Q: What are the sequences?

A: The target is the metazoan protein MIX23: MADEEKKEITQMSCADFSEFKEALKVLRLLDDKIMYKLNTSVPTESFAGEINGEAKCRELYTELLDGFKSRENAIKRCIHEVSNNIKSIKEQREANPDDFDLSKRLRSEQTKLRLMHSELSVEEVLKPGSLKKFNDKCWKSFKPPK

The starting design is a 75-residue minibinder: MSEESKEINEELSKYEERLQGYIEELKELKEDIVKFLKEKGLSENTVDVAANTIEFIIDAIKDVIMVIRRIKRSN

Q: Where do they meet?

A: The binder's second helix lies along a helical, largely basic stretch of the target from Lys90 to Ser121, including a loop around Asp98. All structures and outcomes here are model predictions, untested by experiment.

Q: Binder Asp48 rests against target His117, while Asn52 hydrogen-bonds to it and touches target Leu113. What does Asp48Thr/Asn52Ser do to predicted affinity?

A: It reduces it sharply, leaving no reliable pose. The replacements may not reach His117, though their effects cannot be separated.

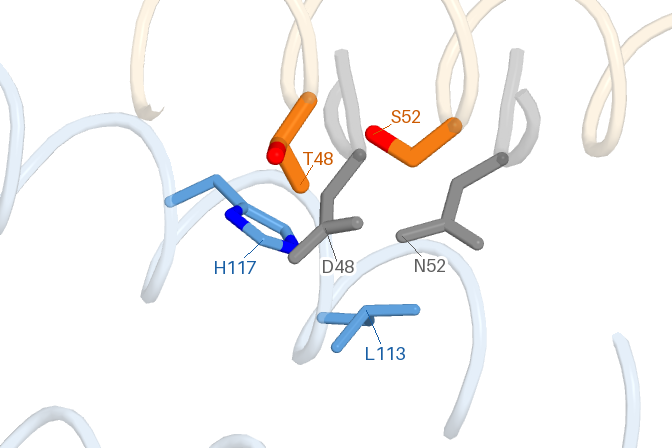
Asp48Thr/Asn52Ser near Leu113 and His117, with old side chains gray, new ones orange and target residues blue. In every panel, a dashed line is a polar contact in that particular model; the description keeps to bonds found in a majority of the models.

Q: Asn45 hydrogen-bonds to target His117 and Ser121 and touches Leu120; Lys62 grazes target Arg93. Is Asn45Tyr/Lys62Asp predicted to bind more strongly or weakly than the running best?

A: Much more weakly, with no dependable placement. Tyrosine may be too bulky for asparagine's niche, but either mutation could be responsible.

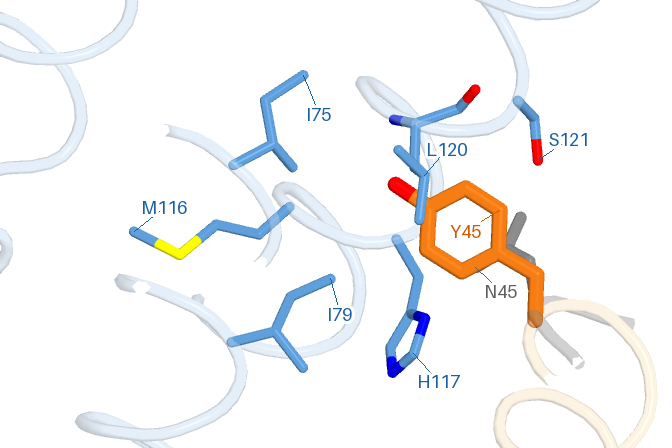
Asn45Tyr, overlaid on the earlier pose, near target His117, Leu120 and Ser121.

Q: After Asn52Ala alone, at that contact with target Leu113 and His117, how well should the binder bind?

A: Probably less well. Alanine only brushes Leu113 and cannot hydrogen-bond to His117, which likely explains the loss.

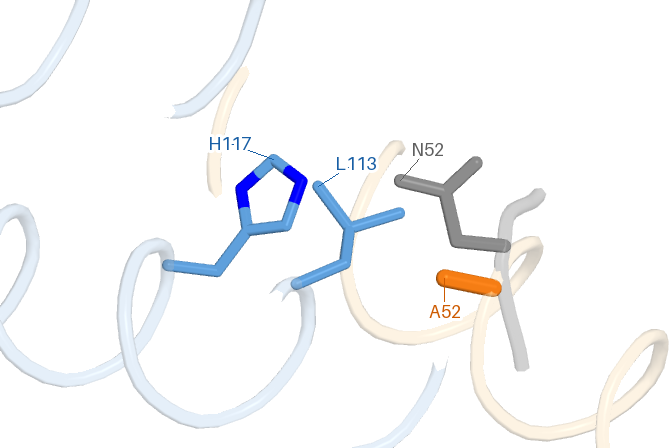
Asn52Ala beside target Leu113 and His117.

Q: Asp59 pairs with target Lys90 and contacts Leu106 and Gln110; Asp63 pairs with target Arg93 and Arg107 and hydrogen-bonds to Ser103. Is Asp59Leu/Asp63Asn bad news for predicted binding?

A: Yes, very. No convincing pose emerges, plausibly because both negative charges facing this basic patch disappear.

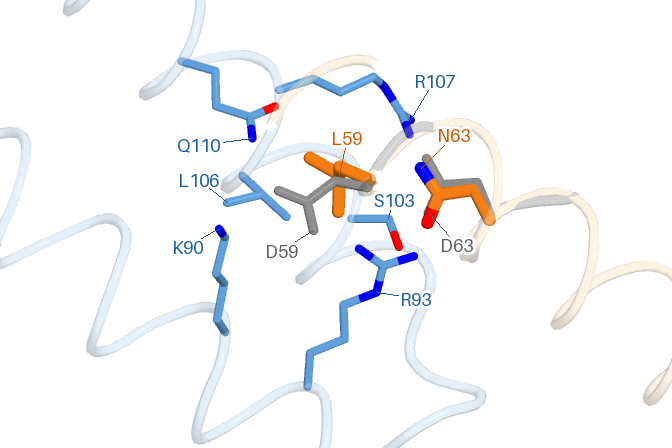
Asp59Leu/Asp63Asn, overlaid on the earlier pose, near target Lys90, Arg93 and Arg107.

Q: Glu55 forms a salt bridge with target Lys90, and Phe56 lies against target Gln110. What does Glu55Ala/Phe56Tyr do to modelled affinity?

A: It lowers it. Tyrosine keeps the Gln110 contact, while alanine merely grazes that residue. The missing salt bridge or the added hydroxyl could be the cost.

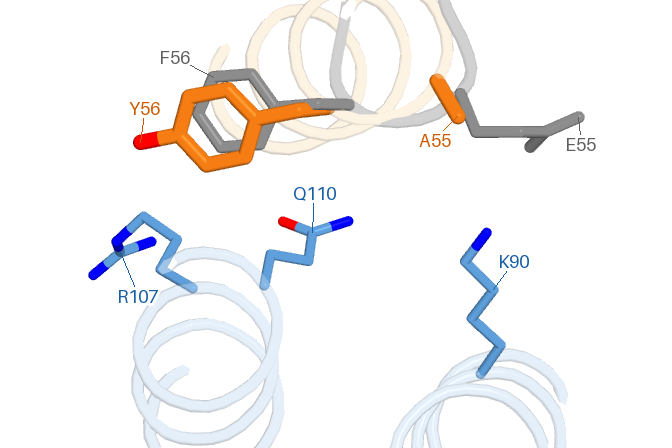
Glu55Ala/Phe56Tyr near target Lys90, Arg107 and Gln110.

Q: Thr53 has no lasting target contact. Is Thr53Glu a stronger or weaker binder in the predictions?

A: Much stronger, and it becomes the running best. Glu53 lies against target Arg114 and forms a salt bridge with it. Binder Phe56 now reaches Arg114 too, though Asn52 leaves target Leu113. The longer, acidic side chain apparently recruits an unused positive charge.

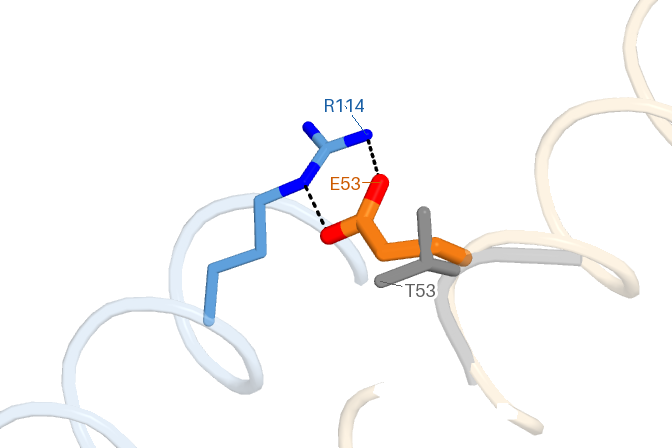
Thr53Glu beside target Arg114.

Q: Asn45 hydrogen-bonds to target His117 and Ser121, and Phe56 now touches target Gln110 and Arg114. After Asn45Trp/Phe56Val, how well should it bind?

A: Probably far less well. Tryptophan meets target Lys76, Ile79, His117 and Leu120 without those hydrogen bonds, and valine keeps only Gln110. The added bulk seemingly cannot repay the combined losses.

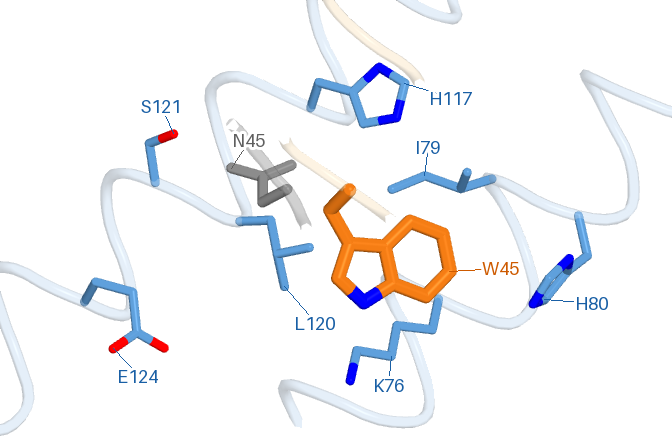
Asn45Trp among target Lys76, Ile79, His117 and Leu120.

Q: Glu53 pairs with target Arg114, and Asp63 with target Arg93 and Arg107. Is Glu53His/Asp63Asn bad news for expected binding?

A: Yes, severely, and the pose becomes uncertain. Again two acids facing basic residues are removed together, suggesting that polarity cannot replace charge.

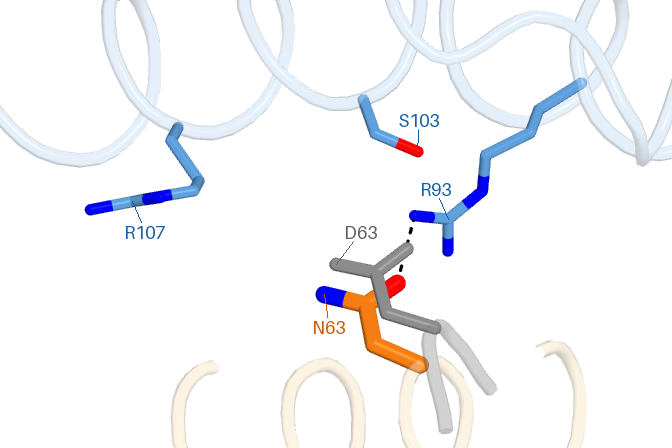
Asp63Asn near target Arg93, Ser103 and Arg107.

Q: Asn45 bonds to target His117 and Ser121, while Arg73 pairs with target Asp98. What does Asn45Asp/Arg73Gln do to predicted affinity?

A: It reduces it. Asp45 trades its hydrogen bonds for a salt bridge with target Lys76, binder Asp48 and Asn52 lose His117, and Gln73 scarcely reaches Asp98. Disruption around His117 may outweigh the new charge pair, though neither mutation is isolated.

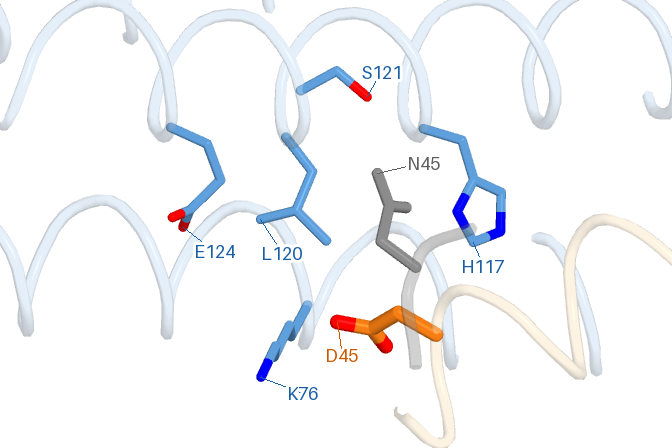
Asn45Asp near target Lys76, His117 and Ser121.

Q: Phe56 rests on target Gln110 and Arg114. Is Phe56His predicted to be stronger or weaker than the running best?

A: Far weaker, although histidine keeps Gln110 and hydrogen-bonds to Arg114. A larger, nonpolar ring probably covers the hydrocarbon parts of those side chains better.

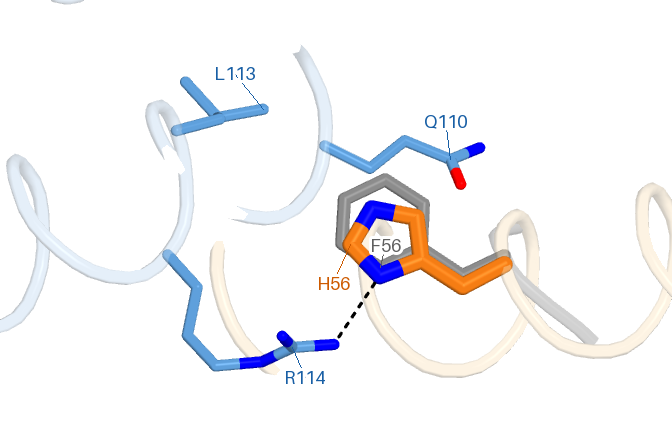
Phe56His near target Gln110, Leu113 and Arg114.

Q: Val67 touches target Phe100. After Val67Arg, how well should the binder bind?

A: Probably about as well as before, so Val67 stays. Arginine also lies against Phe100, its hydrocarbon stem perhaps substituting for valine.

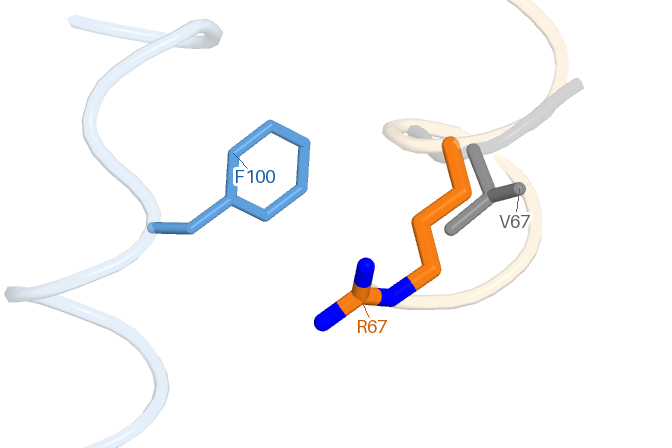
Val67Arg beside target Phe100.

Q: Glu55 pairs with target Lys90, and Phe56 touches target Gln110 and Arg114. Is Glu55Leu/Phe56Tyr bad news for modelled binding?

A: Yes, by a wide margin. Leucine makes no stable contact, while tyrosine keeps both partners and hydrogen-bonds to the Gln110 backbone. The lost salt bridge is a plausible cause, but tyrosine's share remains unknown.

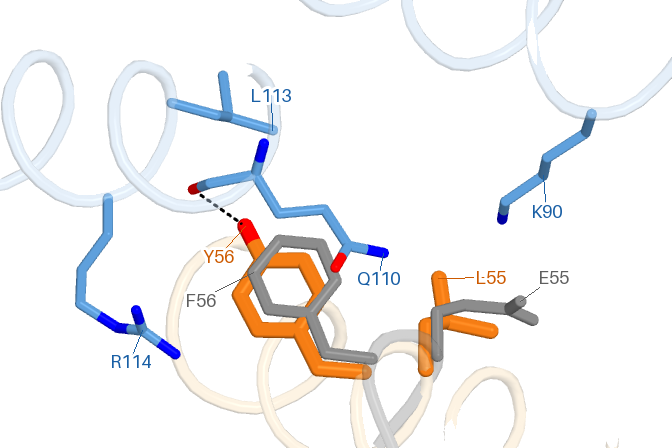
Glu55Leu/Phe56Tyr near target Lys90, Gln110 and Arg114.

Q: Glu53 pairs with target Arg114, and Met66 nestles against target Pro97 and Phe100. What does Glu53Arg/Met66His do to computed affinity?

A: It cuts it steeply. Arg53 still touches Arg114, but with like charges facing, and His66 keeps only Pro97. Binder Phe56, Asp63 and Val67 also shed contacts. Repulsion and poorer packing may both contribute.

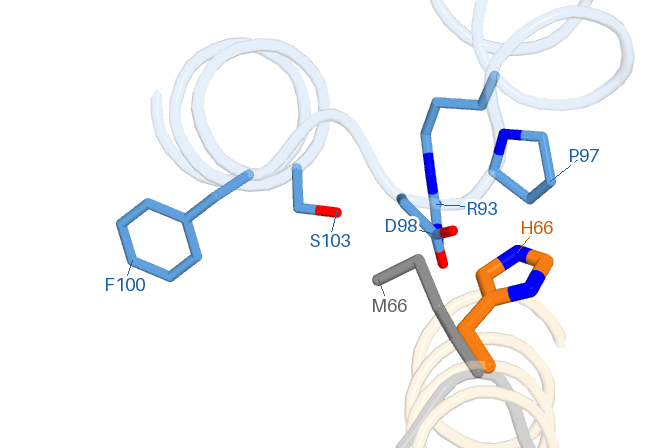
Met66His near target Pro97, Asp98 and Phe100.

Q: Ser43, in a binder loop, has no regular target contact; Asn52 hydrogen-bonds to target His117. Is Ser43Asn/Asn52Tyr expected to be stronger or weaker?

A: Weaker. Asn43 stays uninvolved, while tyrosine lies against target Leu113, Arg114 and His117 without the hydrogen bond. As with alanine, that bond seems to be missed.

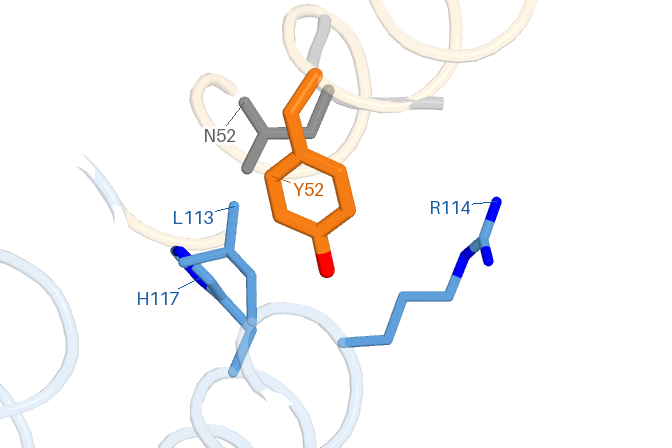
Asn52Tyr near target Leu113, Arg114 and His117.

Q: Glu16, on the binder's first helix, has no steady target contact, and Lys62 skims target Arg93 and Glu94. After Glu16Lys/Lys62Tyr, how well should it bind?

A: Probably better, and both mutations join the running best. Lys16 makes no persistent contact, while Tyr62 settles against Arg93, which may prefer an aromatic ring to another positive charge. Binder Asp59 takes over Arg93 from Asp63, Met66 and Arg69 engage target Asp98, and Val67 and Arg70 leave target Phe100.

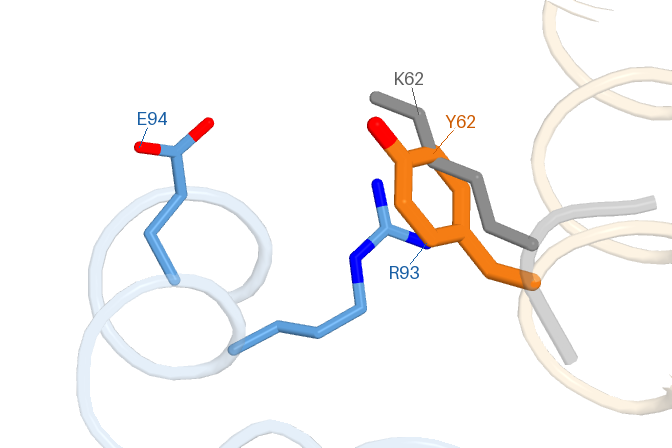
Lys62Tyr beside target Arg93 and Glu94.

Q: Tyr62 now rests on target Arg93. Is reverting it with Tyr62Lys bad news for predicted binding?

A: Yes. Lysine forms a salt bridge with target Glu94, and binder Asp63 regains Arg93, but these apparently cannot replace the ring. Since Lys16 remains, this isolates a benefit from tyrosine, which stays.

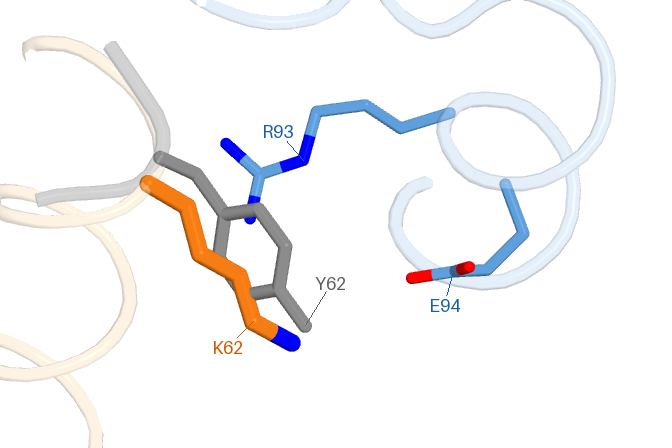
Tyr62Lys beside target Arg93 and Glu94.

Q: Arg73 pairs with target Asp98. What does Arg73Lys do to expected affinity?

A: It leaves it about the same, and Arg73 is kept. Lysine holds no steady contact, so this salt bridge seems dispensable, perhaps because binder Arg69 also pairs with Asp98.

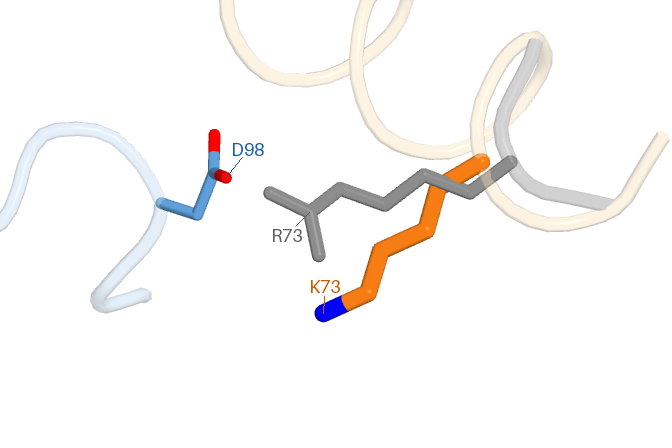
Arg73Lys near target Asp98.

Q: Phe56 now spans target Gln110, Leu113 and Arg114. Is Phe56Leu predicted to be stronger or weaker than the running best?

A: Much weaker. Leucine retains only Gln110. Together with the histidine result, this suggests the position needs a broad, nonpolar ring.

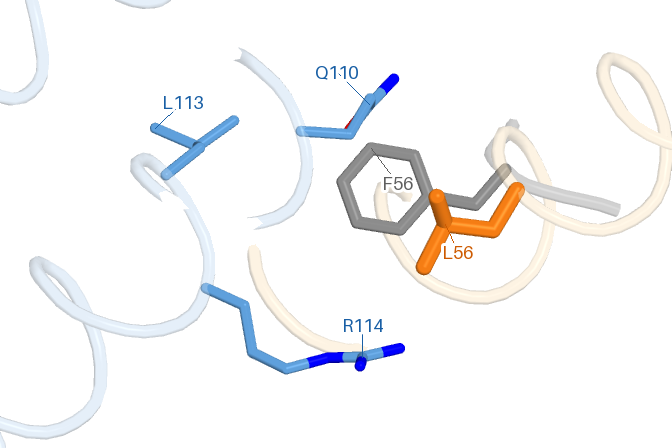
Phe56Leu near target Gln110, Leu113 and Arg114.

Q: Arg69 lies against target Pro97 and Asp98, hydrogen-bonding to the former's backbone and pairing with the latter. After Arg69Lys, how well should it bind?

A: Probably less well. Lysine keeps no stable contact, and binder Met66 shifts from target Asp98 and Phe100 to Pro97. Arginine's flat, branched tip likely bridges backbone and acid in a way lysine cannot.

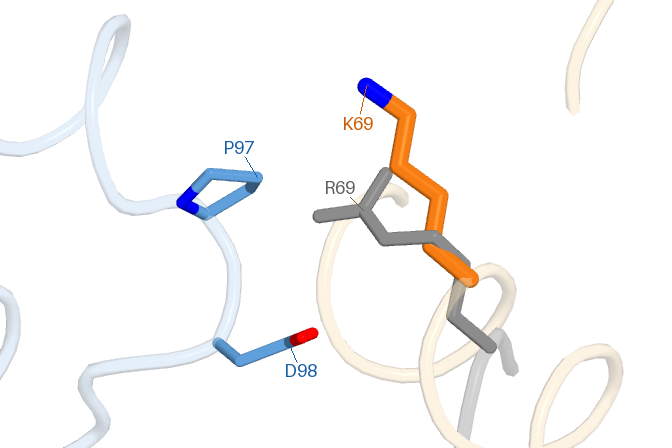
Arg69Lys near target Pro97 and Asp98.

Q: Which design is best overall?

A: The one carrying Glu16Lys/Thr53Glu/Lys62Tyr, predicted to bind far better than the start, with a confidently modelled interface.

Its sequence is: MSEESKEINEELSKYKERLQGYIEELKELKEDIVKFLKEKGLSENTVDVAANEIEFIIDAIYDVIMVIRRIKRSN

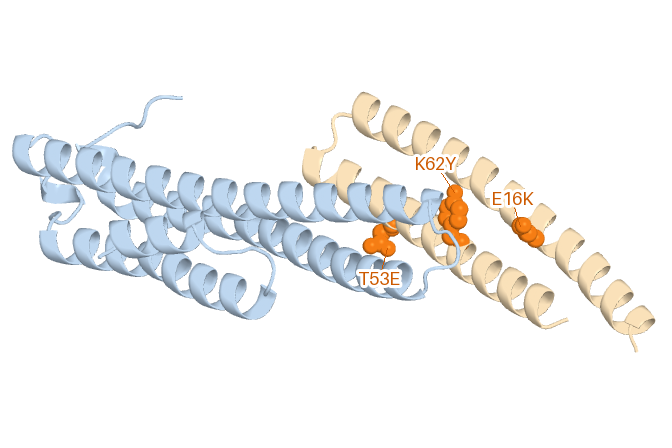
The final complex, target pale blue and binder pale orange, with side chains changed from the start as orange spheres.

Q: What does this target want from a binder?

A: The predictions favor a helix presenting acids to the target's basic side chains. The clearest case is binder Glu53 opposite target Arg114. Binder Glu55, Asp59 and Asp63 serve target Lys90, Arg93 and Arg107, though their support comes only from paired mutations.

Among those acids, the predictions favor aromatic rings: binder Phe56 across target Gln110, Leu113 and Arg114, and Tyr62 against target Arg93. At one end, binder Asn45 and Asn52 supply hydrogen bonds around target His117. At the other, binder Arg69 holds the target's Pro97–Asp98 loop, with Met66 packed nearby. Binder positions 67 and 73 look more tolerant.

The changes to avoid are neutralizing or reversing the acids, making position 56 smaller or more polar, trading the asparagines' hydrogen bonds for bulk, and substituting lysine at 62 or 69.